The target is holo-ACP synthase from a Chloroflexota bacterium.

Target sequence: MPQPSGWGAGNTRQTKSPVTQHMDRLEVRTGIDLVRLAEFQHSLQDGGEALLRRLFHPSEVQGASVERLAGIFAAKEAAYKALSLPKGDWHVIEIRYTPDGKPSLAFGPEYDASRVVSCDLSISHHGEYVVASVVALLRA

Starting nanobody, numbered sequentially along the chain: QVQLQESGGGLVQPGGSLRLSCAASGSVSSIVLTGWYRQPPGKQREWVATIFNDGTTDYADSVKGRFAISRDNAKNTVYLQMNDLKPEDTAVYYCNAVTFTSRSWGQGTQVTVSS

Structure prediction before any mutation:
């Protein structure tokens, strides 16, 4: 049975913004990953260019310190956990930086991002560790 | 594309010192890491030390405290300072550089530690 018209009597608040309508059916997903910098560095020296190409896009490597590369790797792992992505295909996601240095996620064309309303991440470095956290808002 | 040239090898007595140089040319800004390796007579090539493009370093246990890797960005040259040399340090020393597309090697320089 429809709701009585009393809820809408004289009230134009029934006009909804697109943002409010999206949030009515949202799921929040999170992922976190911690990388020991020395372990990442050892992997790079052993794996060389093959590992770089397995884990990263060329754009992510150009101009990037090894510390930044460790952060990008952690961010990809965190994103895979948050989005329940299959297998370790590290090219499905590209990490980009804004002019003010904030990292962001971009999805490759092979990933169906139609459910992703918003996705954000943070990367922190301290001492021996790099940590990345991803939060995603998905349509249910 | 990166080209590497090692120099600085030679004959030295036990307890002595040498400094090896690895001069890089070509696409040097693309280098992510530079490493030193060595091949002792009759043995497989083994890792010695690495310097990453953020300046951090790492060493094989057998050389920690005796060897120091460093970089001069103005000269595009990586150095390996080798102190307190021992007969077991005798080897051909190679540098390499890793980029996104390749791992490049120099031709090597001989270090001989003998009394």
């Amino acid at each position: 049975m429809p709701q009585p018209s009393g809820w809408g009597a004289g009230n134009t608040r029934q006009t909804k913004s697109p943002v409010t309508q999206h949030m009515d059916r949202l799921e929040v997903r999170t992922g976190i990953d911690l990388v020991r910098l020395a372990e990442f560095q050892h992997s790079l020296q052993d794996g060389g260019e093959a590992l770089l190409r397995r884990l990263f896009h060329p754009s992510e490597v150009q101009g990037a310190s090894v510390e930044r590369l460790a952060g990008i790797f952690a961010a990809k792992e965190a994103a895979y956990k948050a989005l329940s992505l299959p297998k370790g295909d590290w090219h499905v996601i590209e990490i980009r930086y804004t002019p003010d240095g904030k990292p962001s996620l971009a999805f490759g064309p092979e990933y169906d991002a139609s459910r992703v309303v918003s996705c954000d991440l943070s990367i922190s470095h301290h001492g021996e560790y790099v940590v990345a956290s991803v939060v995603a808002l998905l349509r249910a | 594309q990166v080209q590497l040239q090692e120099s600085g090898g030679g004959l030295v007595q036990p307890g002595g010192s040498l400094r090896l140089s690895c001069a890089a040319s070509g696409s040097v800004s693309s280098i992510v890491l530079t490493g030193w390796y060595r091949q002792p007579p009759g043995k497989q090539r083994e890792w010695v030390a690495t310097i990453f493009n953020d300046g951090t370093t790492d060493y094989a246990d057998s050389v920690k405290g005796r060897f120091a890797i460093s970089r001069d960005n103005a000269k595009n040259t990586v150095y390996l300072q080798m102190n307190d040399l021992k007969p077991e340090d005798t080897a051909v020393y190679y540098c390499n550089a890793v980029t996104f597309t390749s791992r490049s090697w120099g031709q090597g320089t001989q270090v001989t530690v003998s009394s």

All structures and binding changes described here are computed predictions, not measurements.

In the mutant with alanine in place of Thr56 and valine in place of Phe100, predicted recognition of the target is far poorer than in the parent sequence. The binder's Thr56, in CDR2, had hydrogen-bonded to target Gln41, while Phe100, in CDR3, lay against target Leu52, Arg53, His57, Pro58 and Val61. The mutant has no reliable pose. Losing the broadly packed ring is a plausible cause, but the two changes cannot be separated.

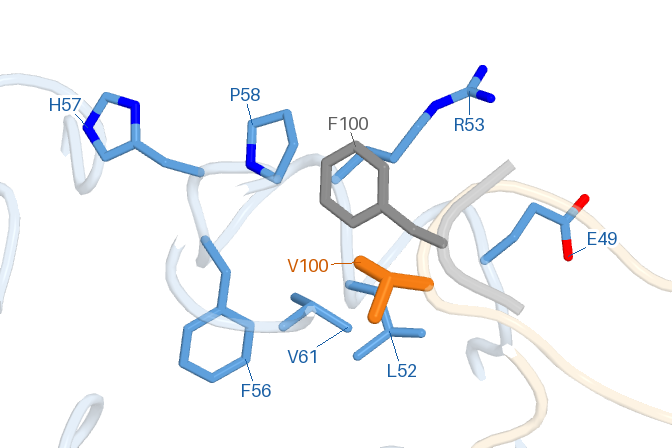
Valine in place of Phe100, laid onto the parent's pose near target Leu52, Arg53, Pro58 and Val61, with the old side chain gray, the new one orange and target residues blue. Throughout, dashed lines are the polar contacts of just the one model drawn; the text goes by what most predictions agree on, which may be fewer bonds.

The mutant with glutamate in place of Asp54 is dropped, as it is predicted to bind worse. The CDR2 aspartate hydrogen-bonded to the backbone of target Glu67, despite their like charges. Glutamate rests against target Ser65 instead, and the binder's Asn53 loses its bond to the backbone of target Val66. The longer side chain seems to disturb these backbone bonds, which new packing by the binder's Phe52 and Thr56 does not offset.

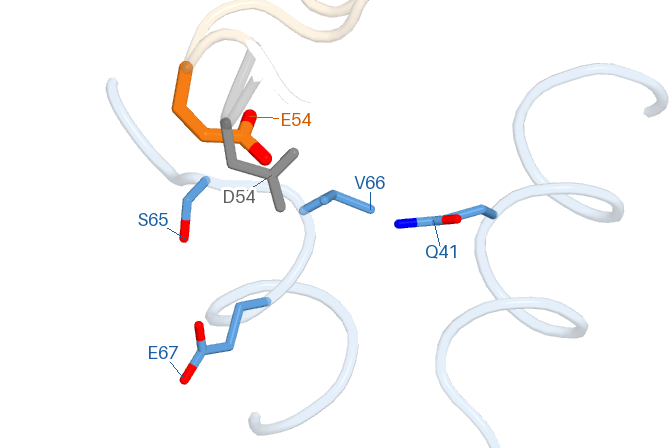
Glutamate in place of Asp54, with target Ser65, Val66 and Glu67.

With asparagine in place of Thr101, predicted affinity for the target increases relative to the parent sequence. The CDR3 threonine only grazed target Glu49 and Arg53. Now both Asn101 and the neighboring Phe100 hydrogen-bond to target Arg53 through their main chains, which suggests that asparagine helps by letting the loop settle into a more suitable shape. The change is carried forward.

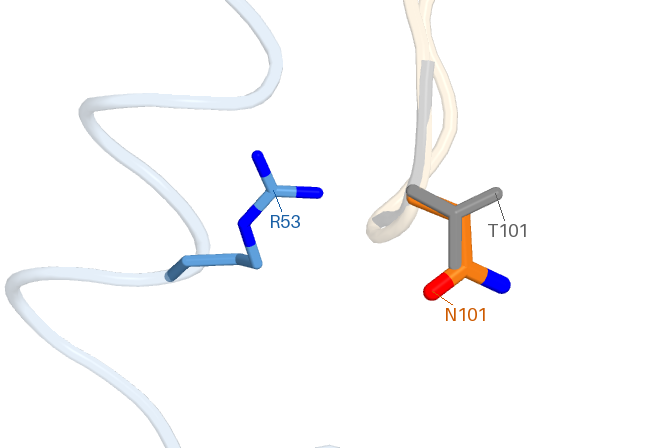
Asparagine in place of Thr101, with target Arg53.

In the mutant with phenylalanine in place of Leu33, modelled recognition is about equal to that of the parent sequence. The ring, in CDR1, keeps the leucine's contact with target Leu44 and extends to target Gln45, but the binder's Arg103 loses its hydrogen bond to the Gln45 backbone. Gain and loss may cancel, and the parent sequence stands.

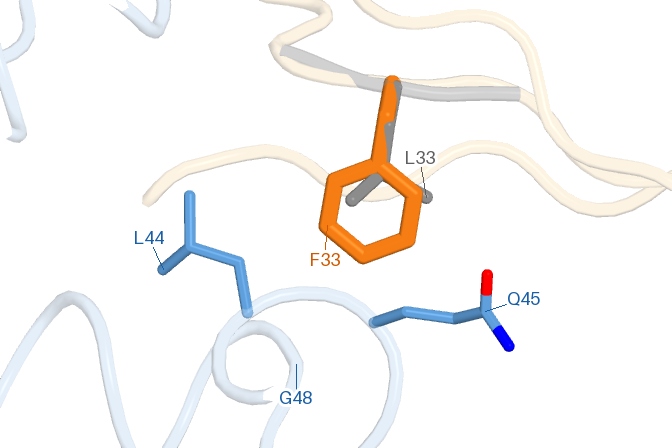
Phenylalanine in place of Leu33, with target Leu44, Gln45 and Gly48.

The mutant with alanine in place of Val32 and tyrosine in place of Thr99 is discarded, with far worse predicted binding. The CDR1 valine sat against target Leu52, and the CDR3 threonine only brushed target Glu49 and Leu52. No dependable complex emerges. Alanine could leave a hydrophobic gap or tyrosine could crowd the interface, and this mutant does not distinguish the two.

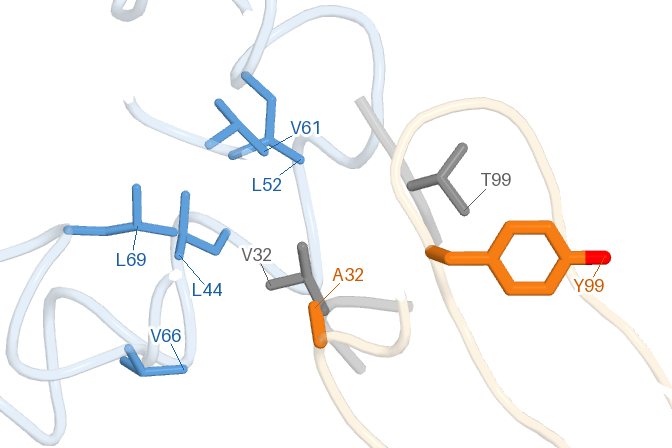
Alanine in place of Val32 and tyrosine in place of Thr99, with target Leu44, Leu52, Val61 and Val66.

With leucine in place of Val32, computed affinity falls far below that of the parent sequence. Leucine is hydrophobic, like the valine that met target Leu52, yet the binder can no longer be placed with confidence. Hydrophobicity alone is evidently insufficient, and the site probably depends on valine's compact, beta-branched shape.

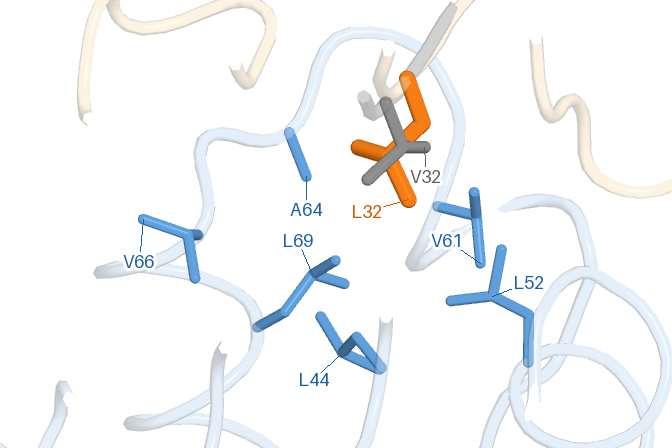
Leucine in place of Val32, with target Leu44, Leu52, Val61 and Val66.

In the mutant with arginine in place of Leu33, predicted recognition is much poorer than in the parent sequence. The leucine made a nonpolar contact with target Leu44, and arginine yields no credible pose. Since phenylalanine is tolerated here, the likelier difficulty is burying a charge against a hydrophobic surface.

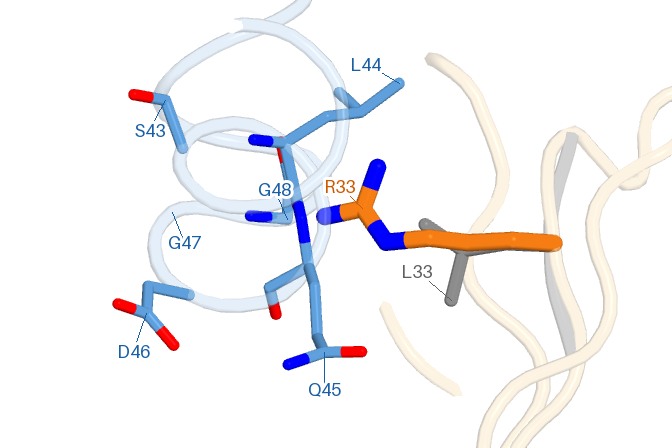
Arginine in place of Leu33, laid onto the parent's pose near target Leu44, Gln45 and Asp46.

The mutant with alanine in place of Val32 and threonine in place of Arg103 is dropped, as it is expected to bind far worse. Ala32 hardly reaches target Leu52. In CDR3, Thr103 exchanges the arginine's bond to the backbone of target Gln45 for hydrogen bonds to target Glu49. Despite some new CDR2 contacts, the binder's Leu33 leaves target Leu44 and its Asn53 releases target Ser65 and Val66. Both Ala32 mutants fare badly, which is consistent with a need for valine, although neither isolates it.

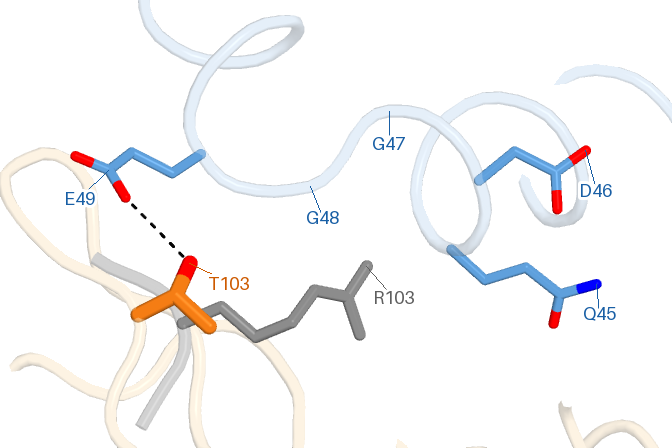
Threonine in place of Arg103, with target Gln45, Gly48 and Glu49.

With serine in place of Asn53 and arginine in place of Asn101, predicted affinity decreases sharply from that of the parent sequence. The binder's Asn53 had bonded to the backbone of target Ala64 and Val66, and its Asn101 to target Arg53. The pose becomes uncertain. Serine may be too short to reach, and arginine would bring a like charge near target Arg53, so either could be responsible.

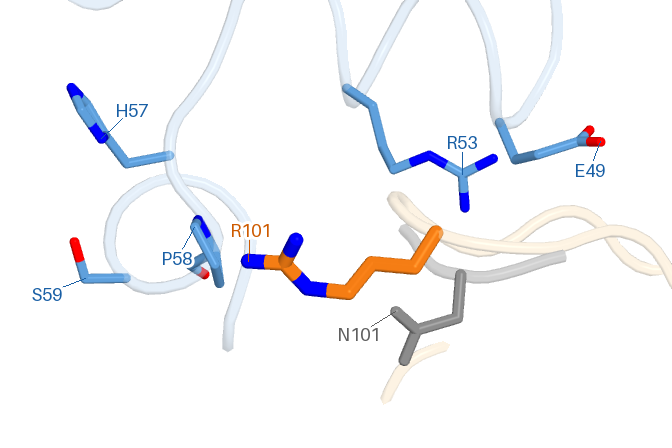
Arginine in place of Asn101, laid onto the parent's pose near target Glu49, Arg53 and His57.

In the mutant with isoleucine in place of Phe52, computed recognition is far poorer than in the parent sequence. The CDR2 ring lay against target Gln41 and Val66, and without it no convincing pose is found. A branched aliphatic side chain presumably cannot span these residues as a flat aromatic face does.

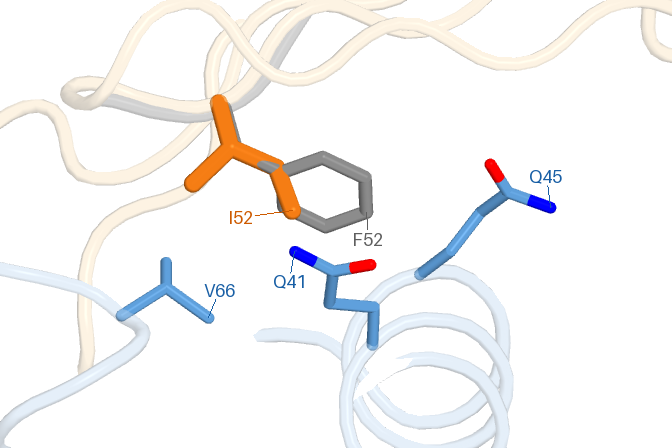
Isoleucine in place of Phe52, laid onto the parent's pose near target Gln41, Gln45 and Val66.

The mutant with histidine in place of Thr56 shows no real gain or loss in predicted binding. Histidine leans on target Gln41 where threonine hydrogen-bonded to it, and the binder's Asp54 picks up a bond to the backbone of target Glu67. The threonine's bond thus appears replaceable, but the change is not retained.

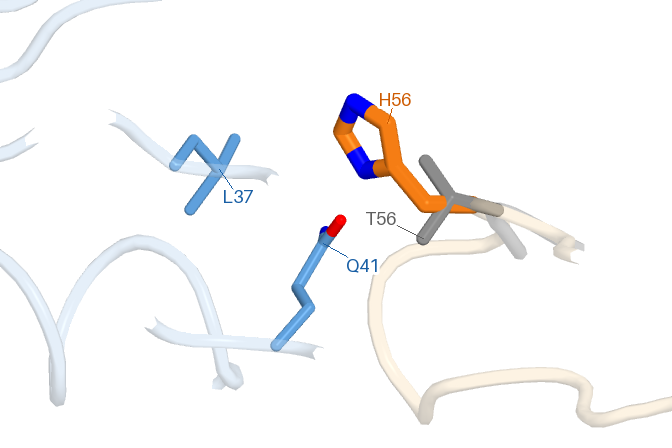
Histidine in place of Thr56, with target Leu37 and Gln41.

With tyrosine in place of Phe52 and glutamate in place of Val98, modelled affinity drops steeply relative to the parent sequence. The binder's Phe52 had covered target Gln41 and Val66, and Val98, in CDR3, sat close against target Gly48. The mutant cannot be positioned reliably. The added hydroxyl may lack room, or the glutamate may be repelled by nearby target Glu49; neither change is examined alone.

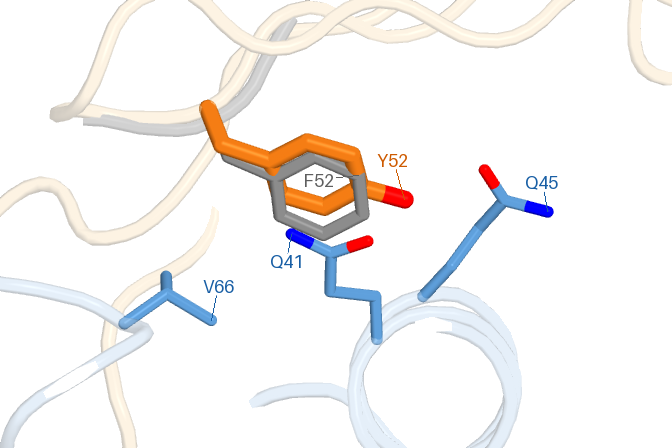
Tyrosine in place of Phe52, laid onto the parent's pose near target Gln41, Gln45 and Val66.

In the mutant with phenylalanine in place of Leu33 and tyrosine in place of Phe100, predicted recognition is improved over the parent sequence. The binder's Phe33 again touches target Leu44 and Gln45. Tyr100 preserves the old ring's contacts, adds packing against target Phe56 and hydrogen-bonds to that residue's backbone. Because Phe33 alone was neutral, the gain probably comes from tyrosine, whose hydroxyl can anchor the ring without sacrificing its packing. Both changes are carried forward.

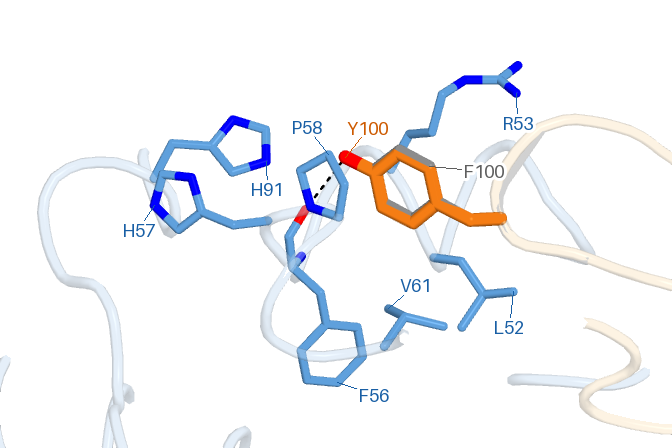
Tyrosine in place of Phe100, with target Leu52, Arg53, Phe56, His57, Pro58 and Val61.

The mutant with arginine in place of Tyr100 is set aside, with far worse predicted binding. The tyrosine filled the site running from target Leu52 to Val61 and bonded to the backbone of target Phe56. Arginine gives no trustworthy pose. A flexible, charged chain is probably a poor substitute for a ring on this partly hydrophobic surface, especially beside target Arg53.

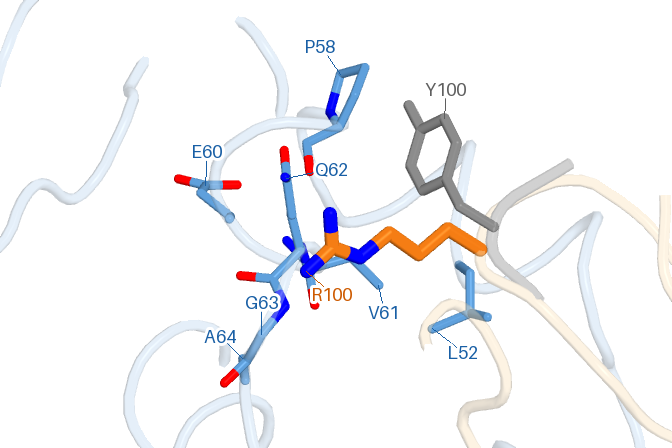
Arginine in place of Tyr100, laid onto the parent's pose near target Leu52, Pro58 and Val61.

With glycine in place of Asp54 and leucine in place of Asp58, predicted affinity increases over that of the parent sequence. The binder's Asp54 had touched target Val66, close to the like charge of Glu67, whereas glycine makes no lasting contact. Also in CDR2, Leu58 packs against target Gln41 and His42, where the aspartate only skimmed His42 and Gln45. In the framework, Tyr37 gains a hydrogen bond to target Gln45 and Trp47 meets target His42. The binder's Asn53 shifts its backbone bond from target Val66 to Gly63, and Thr56 lets go of target Gln41. Relief of repulsion and new packing may each contribute, and both changes are kept.

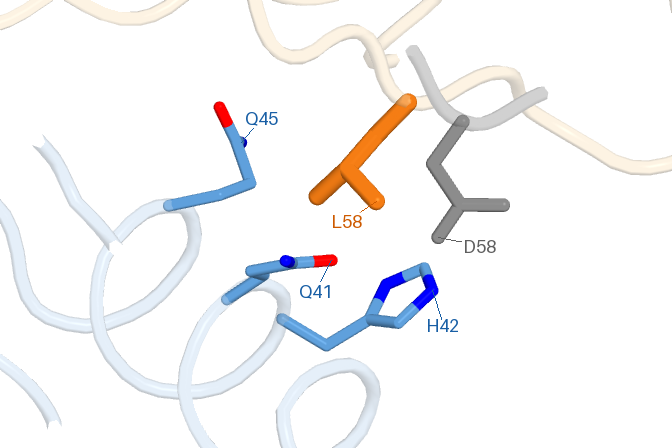
Leucine in place of Asp58, with target Gln41, His42 and Gln45.

In the mutant with phenylalanine in place of Val32 and arginine in place of Tyr100, modelled recognition is far poorer than in the parent sequence. The binder's Val32 had nestled against target Leu52 and Val61, residues that Tyr100 also covered, and the mutant has no well-defined pose. Arg100 alone was already very damaging, so little can be concluded about Phe32.

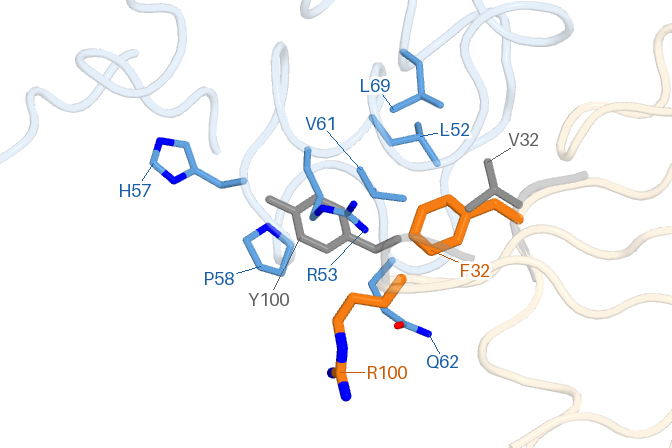
Phenylalanine in place of Val32 and arginine in place of Tyr100, laid onto the parent's pose near target Leu52, Arg53, Pro58 and Val61.

The mutant with alanine in place of Leu58 is predicted to bind about as well as the parent sequence, which is retained. Alanine gives up the packing against target Gln41 and His42. The binder's Tyr37 and Trp47 lose their bonds to target Gln45, and its Arg103 loses a salt bridge to target Glu49, but its Thr50, Phe52 and Arg103 all make new contacts with Gln45. Leucine's bulk thus seems dispensable, so the earlier gain may owe more to removing one or both aspartates.

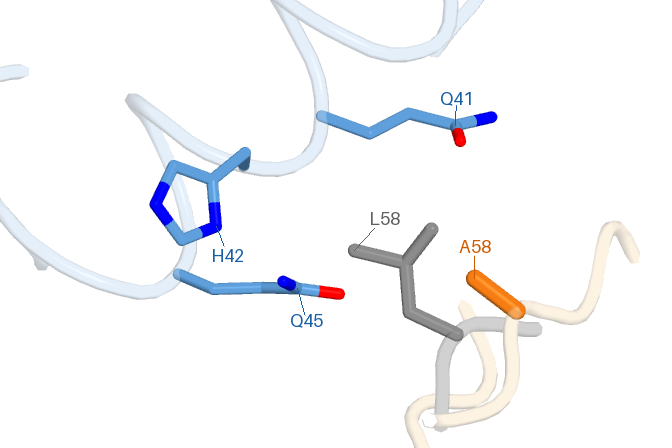
Alanine in place of Leu58, with target Gln41, His42 and Gln45.

The best design carries Phe33, Gly54, Leu58, Tyr100 and Asn101. It has a confidently modelled interface and is predicted to bind far better than the starting nanobody.

Final sequence: QVQLQESGGGLVQPGGSLRLSCAASGSVSSIVFTGWYRQPPGKQREWVATIFNGGTTLYADSVKGRFAISRDNAKNTVYLQMNDLKPEDTAVYYCNAVTYNSRSWGQGTQVTVSS

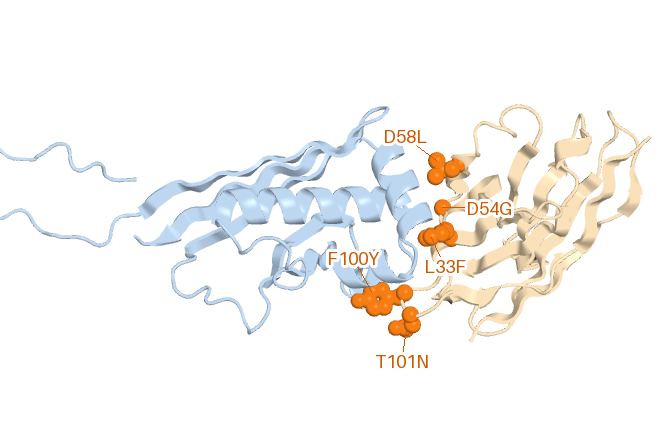
The final complex, with the target pale blue, the binder pale orange and the side chains that differ from the start as orange spheres.

Against this target, the predictions favor an aromatic ring at binder position 100, preferably tyrosine, which covers the patch from target Leu52 to Val61 and bonds to the Phe56 backbone. Beside it they favor asparagine at 101, with the main chain bonded to target Arg53. Valine suits binder position 32, against target Leu52 and Val61; leucine or phenylalanine suits 33, against target Leu44; and phenylalanine suits 52, across target Gln41, Leu44 and Val66.

Around this core, the binder's Tyr37, Trp47 and Thr50 hydrogen-bond to target Gln45, Asn53 holds the backbone of target Gly63 and Ala64, Val98 lies against target Gly48 and Glu49, and Arg103 pairs with target Glu49, although none of these is tested alone. Binder positions 56 and 58 are more permissive, and the predictions prefer glycine at 54 with an uncharged residue at 58 over the original aspartates. They argue against arginine at 33 or 100, leucine at 32, isoleucine at 52 and glutamate at 54.